This site on the YlxP-like protein poses a mixed chemical problem: a binder must cover hydrophobic side chains, satisfy exposed backbone along a strand and accommodate charges of both signs. All structures and binding outcomes here are computed, not measured.

Target: MRVGILTVELFLGEAGSLKDKRRHLKSLLTRLRNRYNVSVAEVDHQGNWQRATLAVAVVSNRTAHVDESLREVVNFIAAQTALEIIGHRTEVL

Starting antibody Fv: VH: QVQLVQSGAEVKKPGSSVKVSCKASGGTFSNYGIHWVRQAPGQGLEWMGIIYPGLGLAYYNQRFKGRVTITADESTSTAYMELSSLRSEDTAVYYCARDRDYFNDDDDEIVWGQGTLVTVSS VL: DIVMTQTPLSLSVTPGQPASISCRSSQSYPGNNGAILLHWYLQKPGQSPQLLIYEVSNRASGVPDRFSGSGSGTDFTLKISRVEAEDVGVYYCMQHPRAQYTFGQGTKLEIK

A model of the two together, with the target as the first chain:
């Protein structure tokens, strides 16, 4: 059994309010859960309009599948024009 | 402690390309952003782009779009910057820099390479 | 496209006297709870740049407390309460609101 954990720090430079950030993140998290077999949540900076820390977890019996799944998630997040990835950590257990 | 060691100075002709390397030692490489910044003689700093080696994700300065390519090799802990279609105004010192850790408020250190002089002349 | 304008471009300071450097952004992010990714760097003669201040007002490790940063909106300031000989170099502000990192022109500080 392998567990992959991706943590990303996001900057939402065009967000103008906390409500605006939360709307964008809710849409993103819903799409990630629907599109990929992952668990995902905002785990830090909940009170900041322009920052968010997301954690993504995936379980597989193959490390290669964990790596592929997290790469697809990263590519999806990076394709969002309203945000920028400014930091990350990846860990495979 | 982390050190970034860059490849040596180069002299290039207009229209050619240059590829500068930046090797990290003494610390983690893949979990940090690696910036490329240049400085023309007597001029200020100009940001060229950043790569996140562990993600294979790069962002570029739009002023260089189409001419710059930033890559990384995790197995050698080395980042590369290639600038094509060189012009005389591309003569500069090119720096790499490893960004700070955004997840650790106590890790605010940015590590810079020593710089690589690229001279473009006919 | 964000332009960062520094003033002055050069200053000459007697040791022990204060110095102040301004950085103006052509665009900013509003709000008190937003993140302001504005940083200050020092490039000493013959050296690579080094981080002084991150996110407007936080001193990087090893930076003396005579350095301080402040500002909001479009206007930011770096202050040195008492200039020392080792403070000689070029100071740059930098901001990156949309994965586009922009430096100011630099401010050269010299000892009178």

Binder residues are marked HC (heavy chain) or LC (light chain) and numbered sequentially along each chain; unmarked residues are the target's. Each variant is built on, and compared with, the best design so far, the incumbent.

## Variant 1

Q: Valine goes in place of HC Leu57 (contacting Ala78, Ile85), isoleucine in place of LC Tyr29 (Phe11, Gln50), asparagine in place of LC Ala35 (Arg51) and tryptophan in place of LC Pro97 (grazing Phe11). Is predicted binding tighter or looser?

A: Looser. No reliable pose emerges to single out a cause.

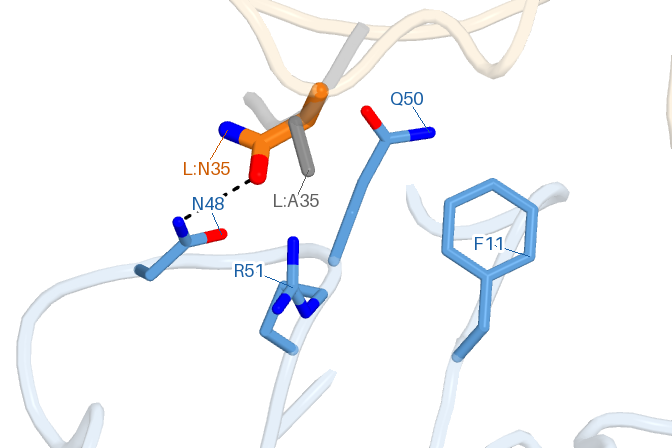
Asparagine in place of LC Ala35 near Gln50 and Arg51, with the old side chain gray, the new orange and the target's residues blue. Each close-up shows one of several predicted models, with close polar atoms joined by dashes; some don't hold up in repeat predictions, and the text doesn't count them.

## Variant 2

Q: How does binding look with alanine in place of HC Gly54 (grazing His88) and leucine in place of LC Tyr29 (contacting Phe11, Gln50)?

A: Poor; predicted binding deteriorates sharply. The pose is uncertain, and either mutation could be responsible.

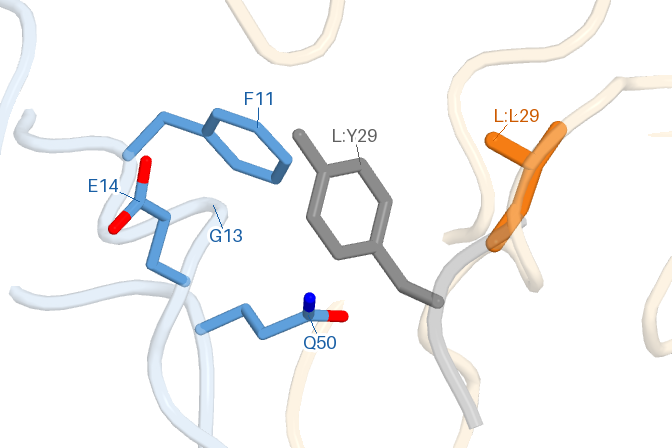
Leucine in place of LC Tyr29, overlaid on the incumbent's pose near Phe11 and Gln50.

## Variant 3

Q: Categorise isoleucine in place of LC Leu37 (contacting Phe11) with valine in place of LC Ala99 (touching Glu84 and hydrogen-bonding it through the backbone).

A: Strongly affinity-reducing, as modelled. The contacts are unresolved, but β-branched side chains may fit poorly here.

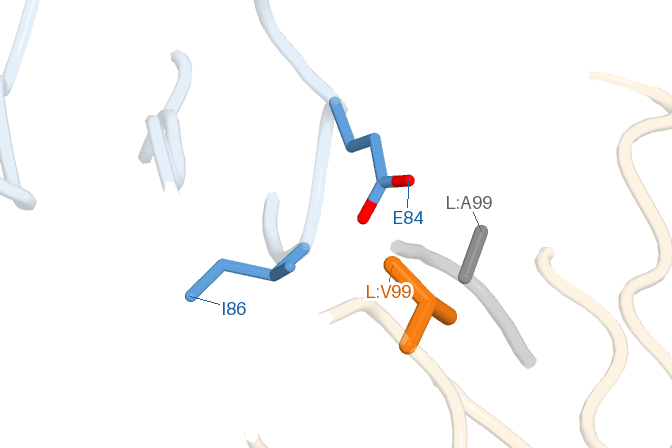
Valine in place of LC Ala99, near Glu84 and Ile86.

## Variant 4

Q: Is binding diminished with phenylalanine in place of LC Tyr29 (contacting Phe11, Gln50) and glycine in place of LC Ala99 (Glu84)?

A: Yes, greatly, in the prediction. No dependable pose results; glycine may loosen the loop that meets Glu84.

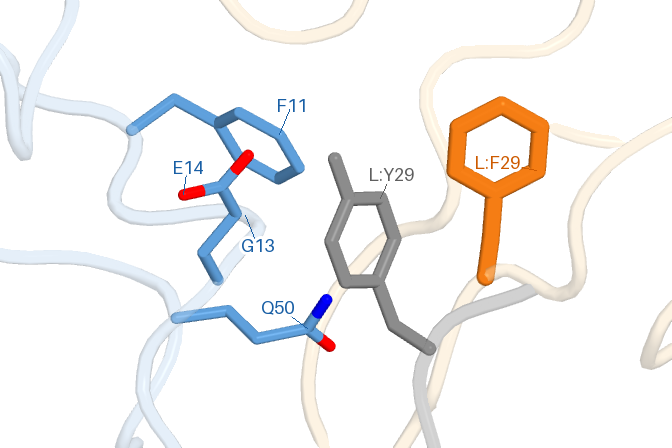
Phenylalanine in place of LC Tyr29, near Phe11 and Gln50.

## Variant 5

Q: Is it true that leucine in place of LC Tyr29 (contacting Phe11, Gln50) and glycine in place of LC Ala99 (Glu84) leave binding unaffected?

A: No, predicted binding drops steeply, and the pose is unsettled. Losing LC Ala99 is a recurring suspect, though never tested alone.

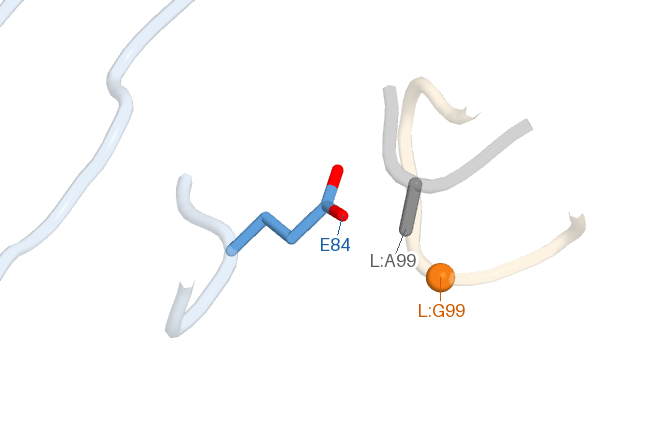
Glycine in place of LC Ala99, near Glu84.

## Variant 6

Q: Leucine goes in place of both LC Tyr29 (contacting Phe11, Gln50) and LC Pro97 (grazing Phe11), glutamate in place of LC Gly34 (no lasting contact) and lysine in place of LC Arg98 (salt-bridging Glu14). Does binding tighten or loosen?

A: It is predicted to loosen greatly. Lysine may reproduce arginine's pairing poorly, but no trustworthy structure confirms this.

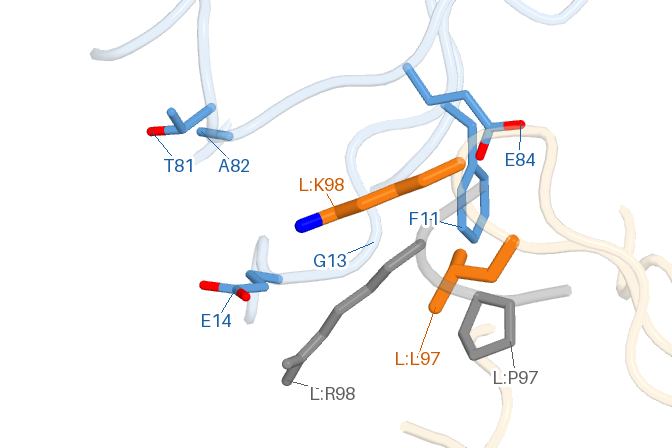
Lysine in place of LC Arg98 and leucine in place of LC Pro97, overlaid on the incumbent's pose near Phe11 and Glu14.

## Variant 7

Q: How does binding look with threonine in place of HC Tyr32 (grazing His88) and glutamate in place of HC Tyr59 (contacting Glu84, hydrogen-bonding Ile85's backbone)?

A: Poor; computed binding deteriorates. The pose is doubtful, but a carboxylate near Glu84 would plausibly be repelled.

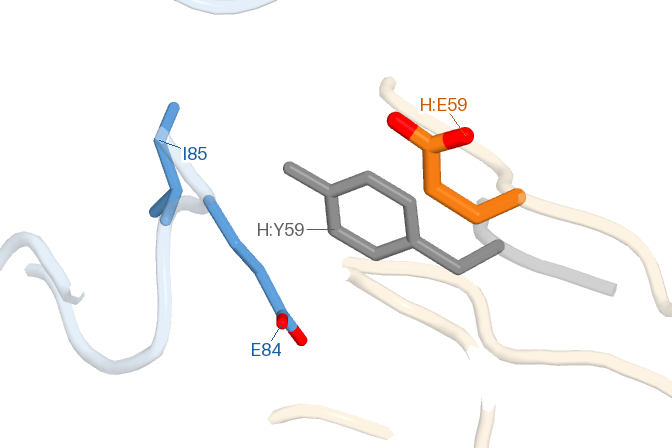
Glutamate in place of HC Tyr59, near Glu84 and Ile85.

## Variant 8

Q: Categorise aspartate in place of HC Tyr52 (contacting Ile86 and His88, hydrogen-bonding Ile86's backbone) with tryptophan in place of HC Asp101 (salt-bridging Arg89).

A: Affinity-reducing, by prediction. No clear pose emerges; losing either the ring or the charge pair could matter.

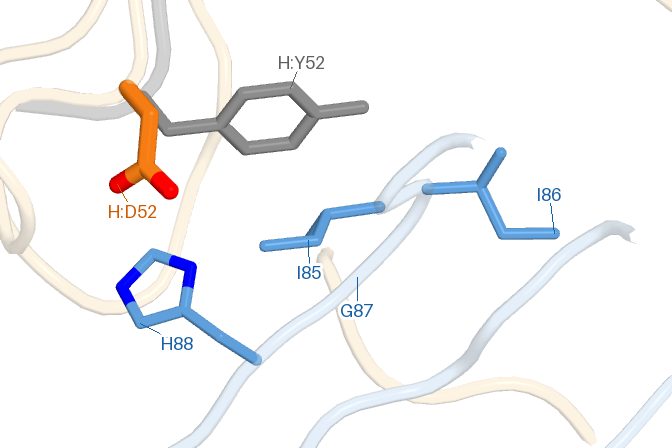
Aspartate in place of HC Tyr52, overlaid on the incumbent's pose near Ile86 and His88.

## Variant 9

Q: Arginine goes in place of HC Tyr102 (contacting Glu9, Ile86), phenylalanine in place of LC Tyr29 (Phe11, Gln50), serine in place of LC Gly31 (grazing Trp49) and tyrosine in place of LC Ala35 (contacting Arg51). Is binding diminished?

A: No; predicted binding is greatly enhanced, and this variant becomes the incumbent. HC Arg102 keeps the old contacts and hydrogen-bonds Ile86's backbone. LC Tyr35 lies against Phe11 and Arg51, its backbone hydrogen-bonding Gln50. LC Phe29 and LC Ser31 make no lasting contact, but LC Pro30 reaches Gln50 and LC Asn33 pairs backbones with Trp49. The larger LC Tyr35 and the new hydrogen bonds probably help, though no mutation is isolated.

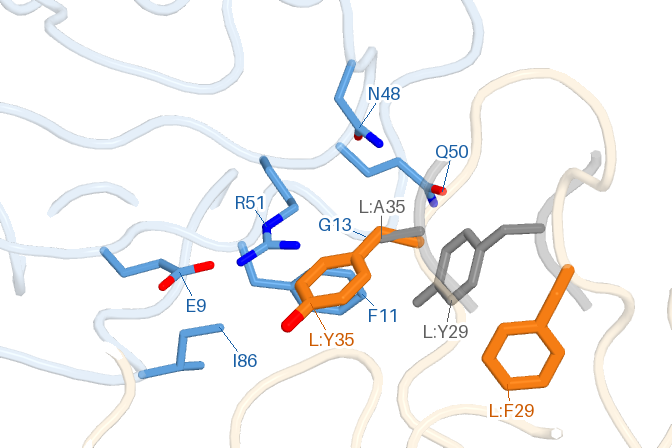
Tyrosine in place of LC Ala35 and phenylalanine in place of LC Tyr29, with Phe11, Gln50 and Arg51.

## Variant 10

Q: Phenylalanine goes in place of HC Tyr52 (contacting Ile86, His88), lysine in place of HC Asp105 (no lasting contact) and glycine in place of both LC Pro30 (Gln50) and LC Pro97 (grazing Phe11, Gly13). Is binding unaffected?

A: No, modelled binding drops sharply, with no reliable pose. Floppier loops, or losing the hydroxyl's bond to Ile86, may explain it.

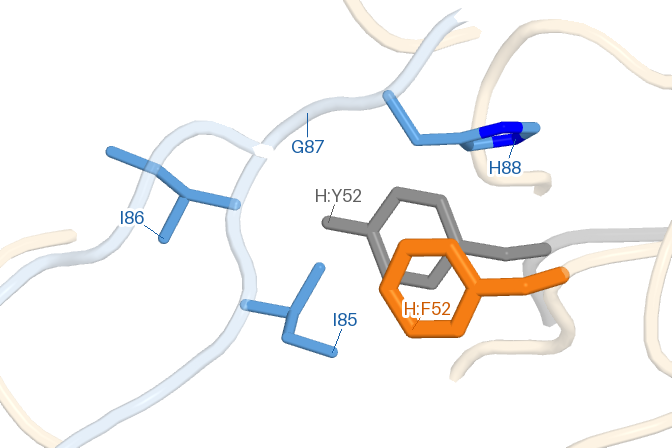
Phenylalanine in place of HC Tyr52, overlaid on the incumbent's pose near Ile86 and His88.

## Variant 11

Q: Is binding tighter or looser with tyrosine in place of HC Leu55 (contacting Val74, His88) and aspartate in place of LC Tyr35 (Phe11, Gln50, Arg51)?

A: Looser, as computed. HC Tyr55 adds contact with Arg71 and a hydrogen bond to Thr90, and LC Asp35 salt-bridges Arg51. However, the pose shifts, costing contacts with Glu9 and Thr53 and the backbone bond to Trp49. The new polar bonds apparently cannot repay these losses and the missing ring against Phe11.

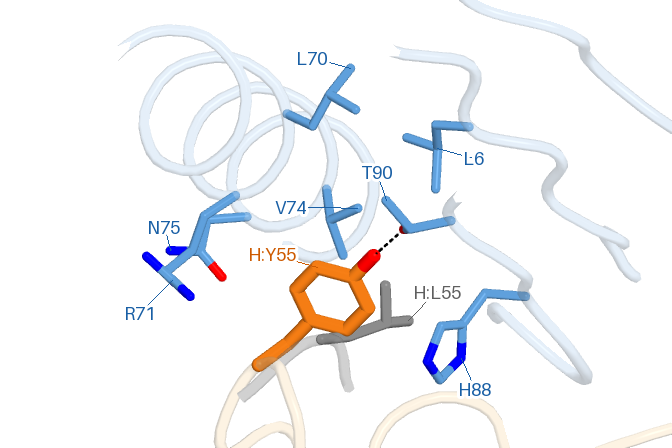
Tyrosine in place of HC Leu55, near Arg71, Val74, His88 and Thr90.

## Variant 12

Q: How does binding look with histidine in place of both HC Asn31 (grazing His88, Arg89, Thr90) and LC Tyr101 (grazing Glu84)?

A: Poor; predicted binding deteriorates. HC His31 rests against Arg89, while LC His101 has no stable partner. HC Tyr52 and HC Leu55 shift contacts, and HC Ser30 loses its hydrogen bond to His88, suggesting a disturbed fit along the strand.

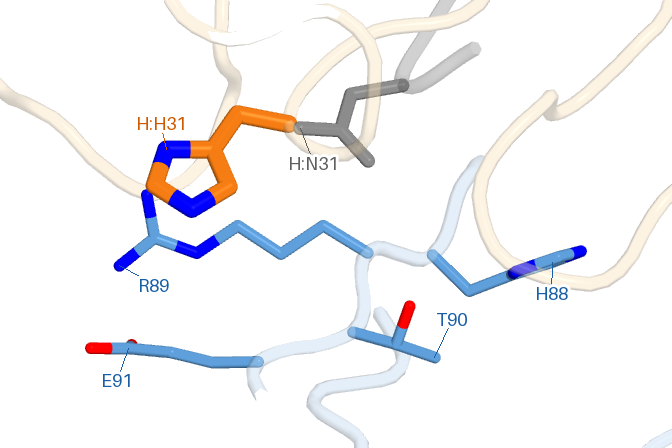
Histidine in place of HC Asn31, near His88 and Arg89.

## Variant 13

Q: Categorise this combination: tyrosine in place of HC Asn31 (grazing His88, Arg89, Thr90), glutamine in place of HC Gly56 (grazing Arg71), valine in place of HC Leu57 (contacting Ala78, Ile85) and histidine in place of LC Arg98 (salt-bridging Glu14).

A: Strongly affinity-reducing in the prediction. The contacts are unresolved, but mostly neutral histidine probably pairs poorly with Glu14.

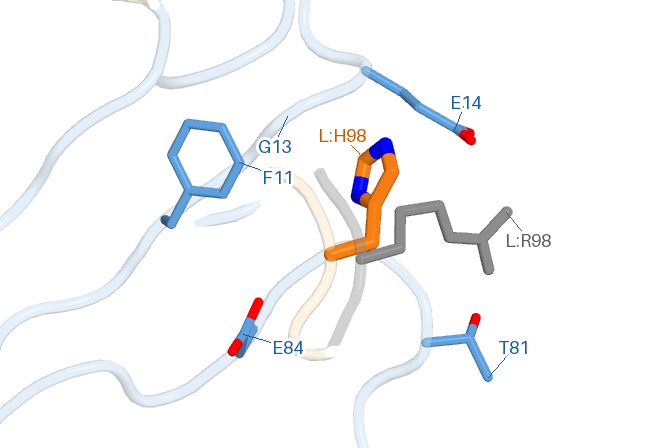
Histidine in place of LC Arg98, overlaid on the incumbent's pose near Glu14.

## Variant 14

Q: Is binding diminished with aspartate in place of HC Gly56 (grazing Arg71) and leucine in place of LC Pro97 (grazing Phe11, Gly13)?

A: No; computed binding is enhanced, making this the incumbent. LC Leu97 nestles against Phe11, Gly13 and Glu14, while HC Asp56 only brushes Arg71. HC Arg102 loses Glu9, and the backbone bond to Trp49 lapses. Leucine's packing is the likelier benefit, although it does not rescue variant 6.

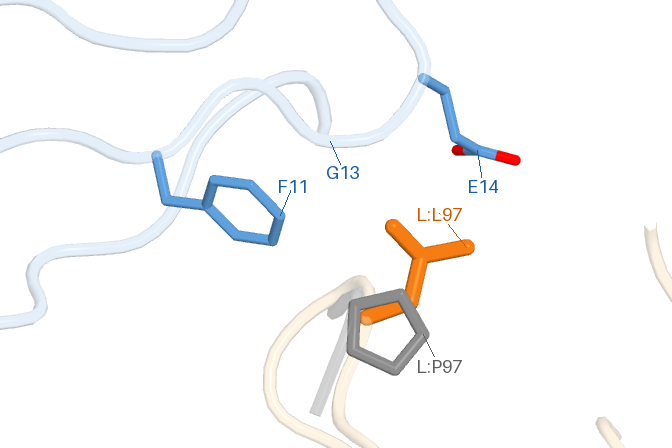
Leucine in place of LC Pro97, near Phe11, Gly13 and Glu14.

## Variant 15

Q: Leucine goes in place of HC Gly54 (grazing His88), glutamate in place of LC Tyr35 (contacting Phe11, Gln50, Arg51), tyrosine in place of LC His96 (contacting Phe11, hydrogen-bonding Glu84) and glutamine in place of LC Arg98 (salt-bridging Glu14). Is binding unaffected?

A: No, predicted binding drops steeply. The pose is uncertain; disrupted packing around Phe11 and the lost positive charge are plausible causes.

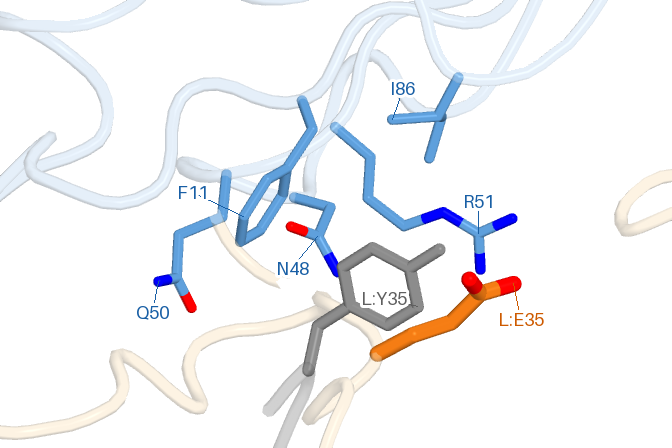
Glutamate in place of LC Tyr35, overlaid on the incumbent's pose near Phe11 and Arg51.

## Variant 16

Q: Is binding tighter or looser with phenylalanine in place of HC Tyr59 (contacting Glu84, hydrogen-bonding Ile85's backbone) and aspartate in place of LC Asn33 (contacting Trp49)?

A: Looser, as modelled. HC Phe59 merely brushes Ala78, HC Leu57 loses Ile85, and LC Asp33 trades packing for a backbone hydrogen bond to Trp49. The tyrosine hydroxyl may anchor its loop, though either mutation could contribute.

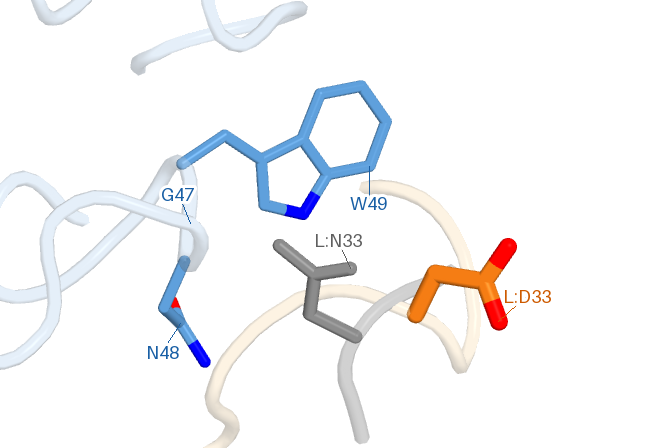
Aspartate in place of LC Asn33, near Asn48 and Trp49.

## What the target wants

Variant 14 is the best design, with a confidently modelled interface and far better predicted binding than the start. It carries HC Asp56, HC Arg102, LC Phe29, LC Ser31, LC Tyr35 and LC Leu97.

Final design: VH: QVQLVQSGAEVKKPGSSVKVSCKASGGTFSNYGIHWVRQAPGQGLEWMGIIYPGLDLAYYNQRFKGRVTITADESTSTAYMELSSLRSEDTAVYYCARDRDRFNDDDDEIVWGQGTLVTVSS VL: DIVMTQTPLSLSVTPGQPASISCRSSQSFPSNNGYILLHWYLQKPGQSPQLLIYEVSNRASGVPDRFSGSGSGTDFTLKISRVEAEDVGVYYCMQHLRAQYTFGQGTKLEIK

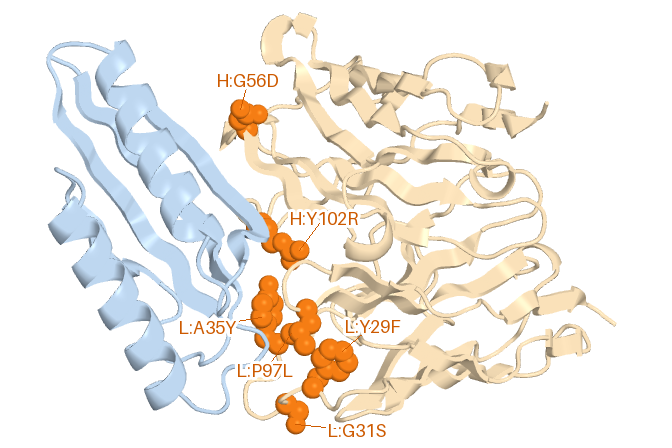
The final complex, with the target pale blue, the binder pale orange and the mutated side chains as orange spheres.

The predictions favor surrounding Phe11 with rings and aliphatic side chains: LC Tyr35, LC Leu37, LC His96 and LC Leu97. Nearby, they favor LC Arg98 against Glu14 and small LC Ala99 against Glu84.

Along the strand, they favor HC Tyr52 and HC Arg102 on Ile86, and a hydroxyl on HC Tyr59 for Ile85's backbone. HC Leu55 and HC Leu57 cover the helix at Val74 and Ala78, while aromatic HC Phe103, never mutated, spans the sheet.

They disfavor acids in place of the interface tyrosines, added glycines in the light-chain loops and replacement of LC Arg98. Because every variant combines mutations, each of these preferences remains an inference.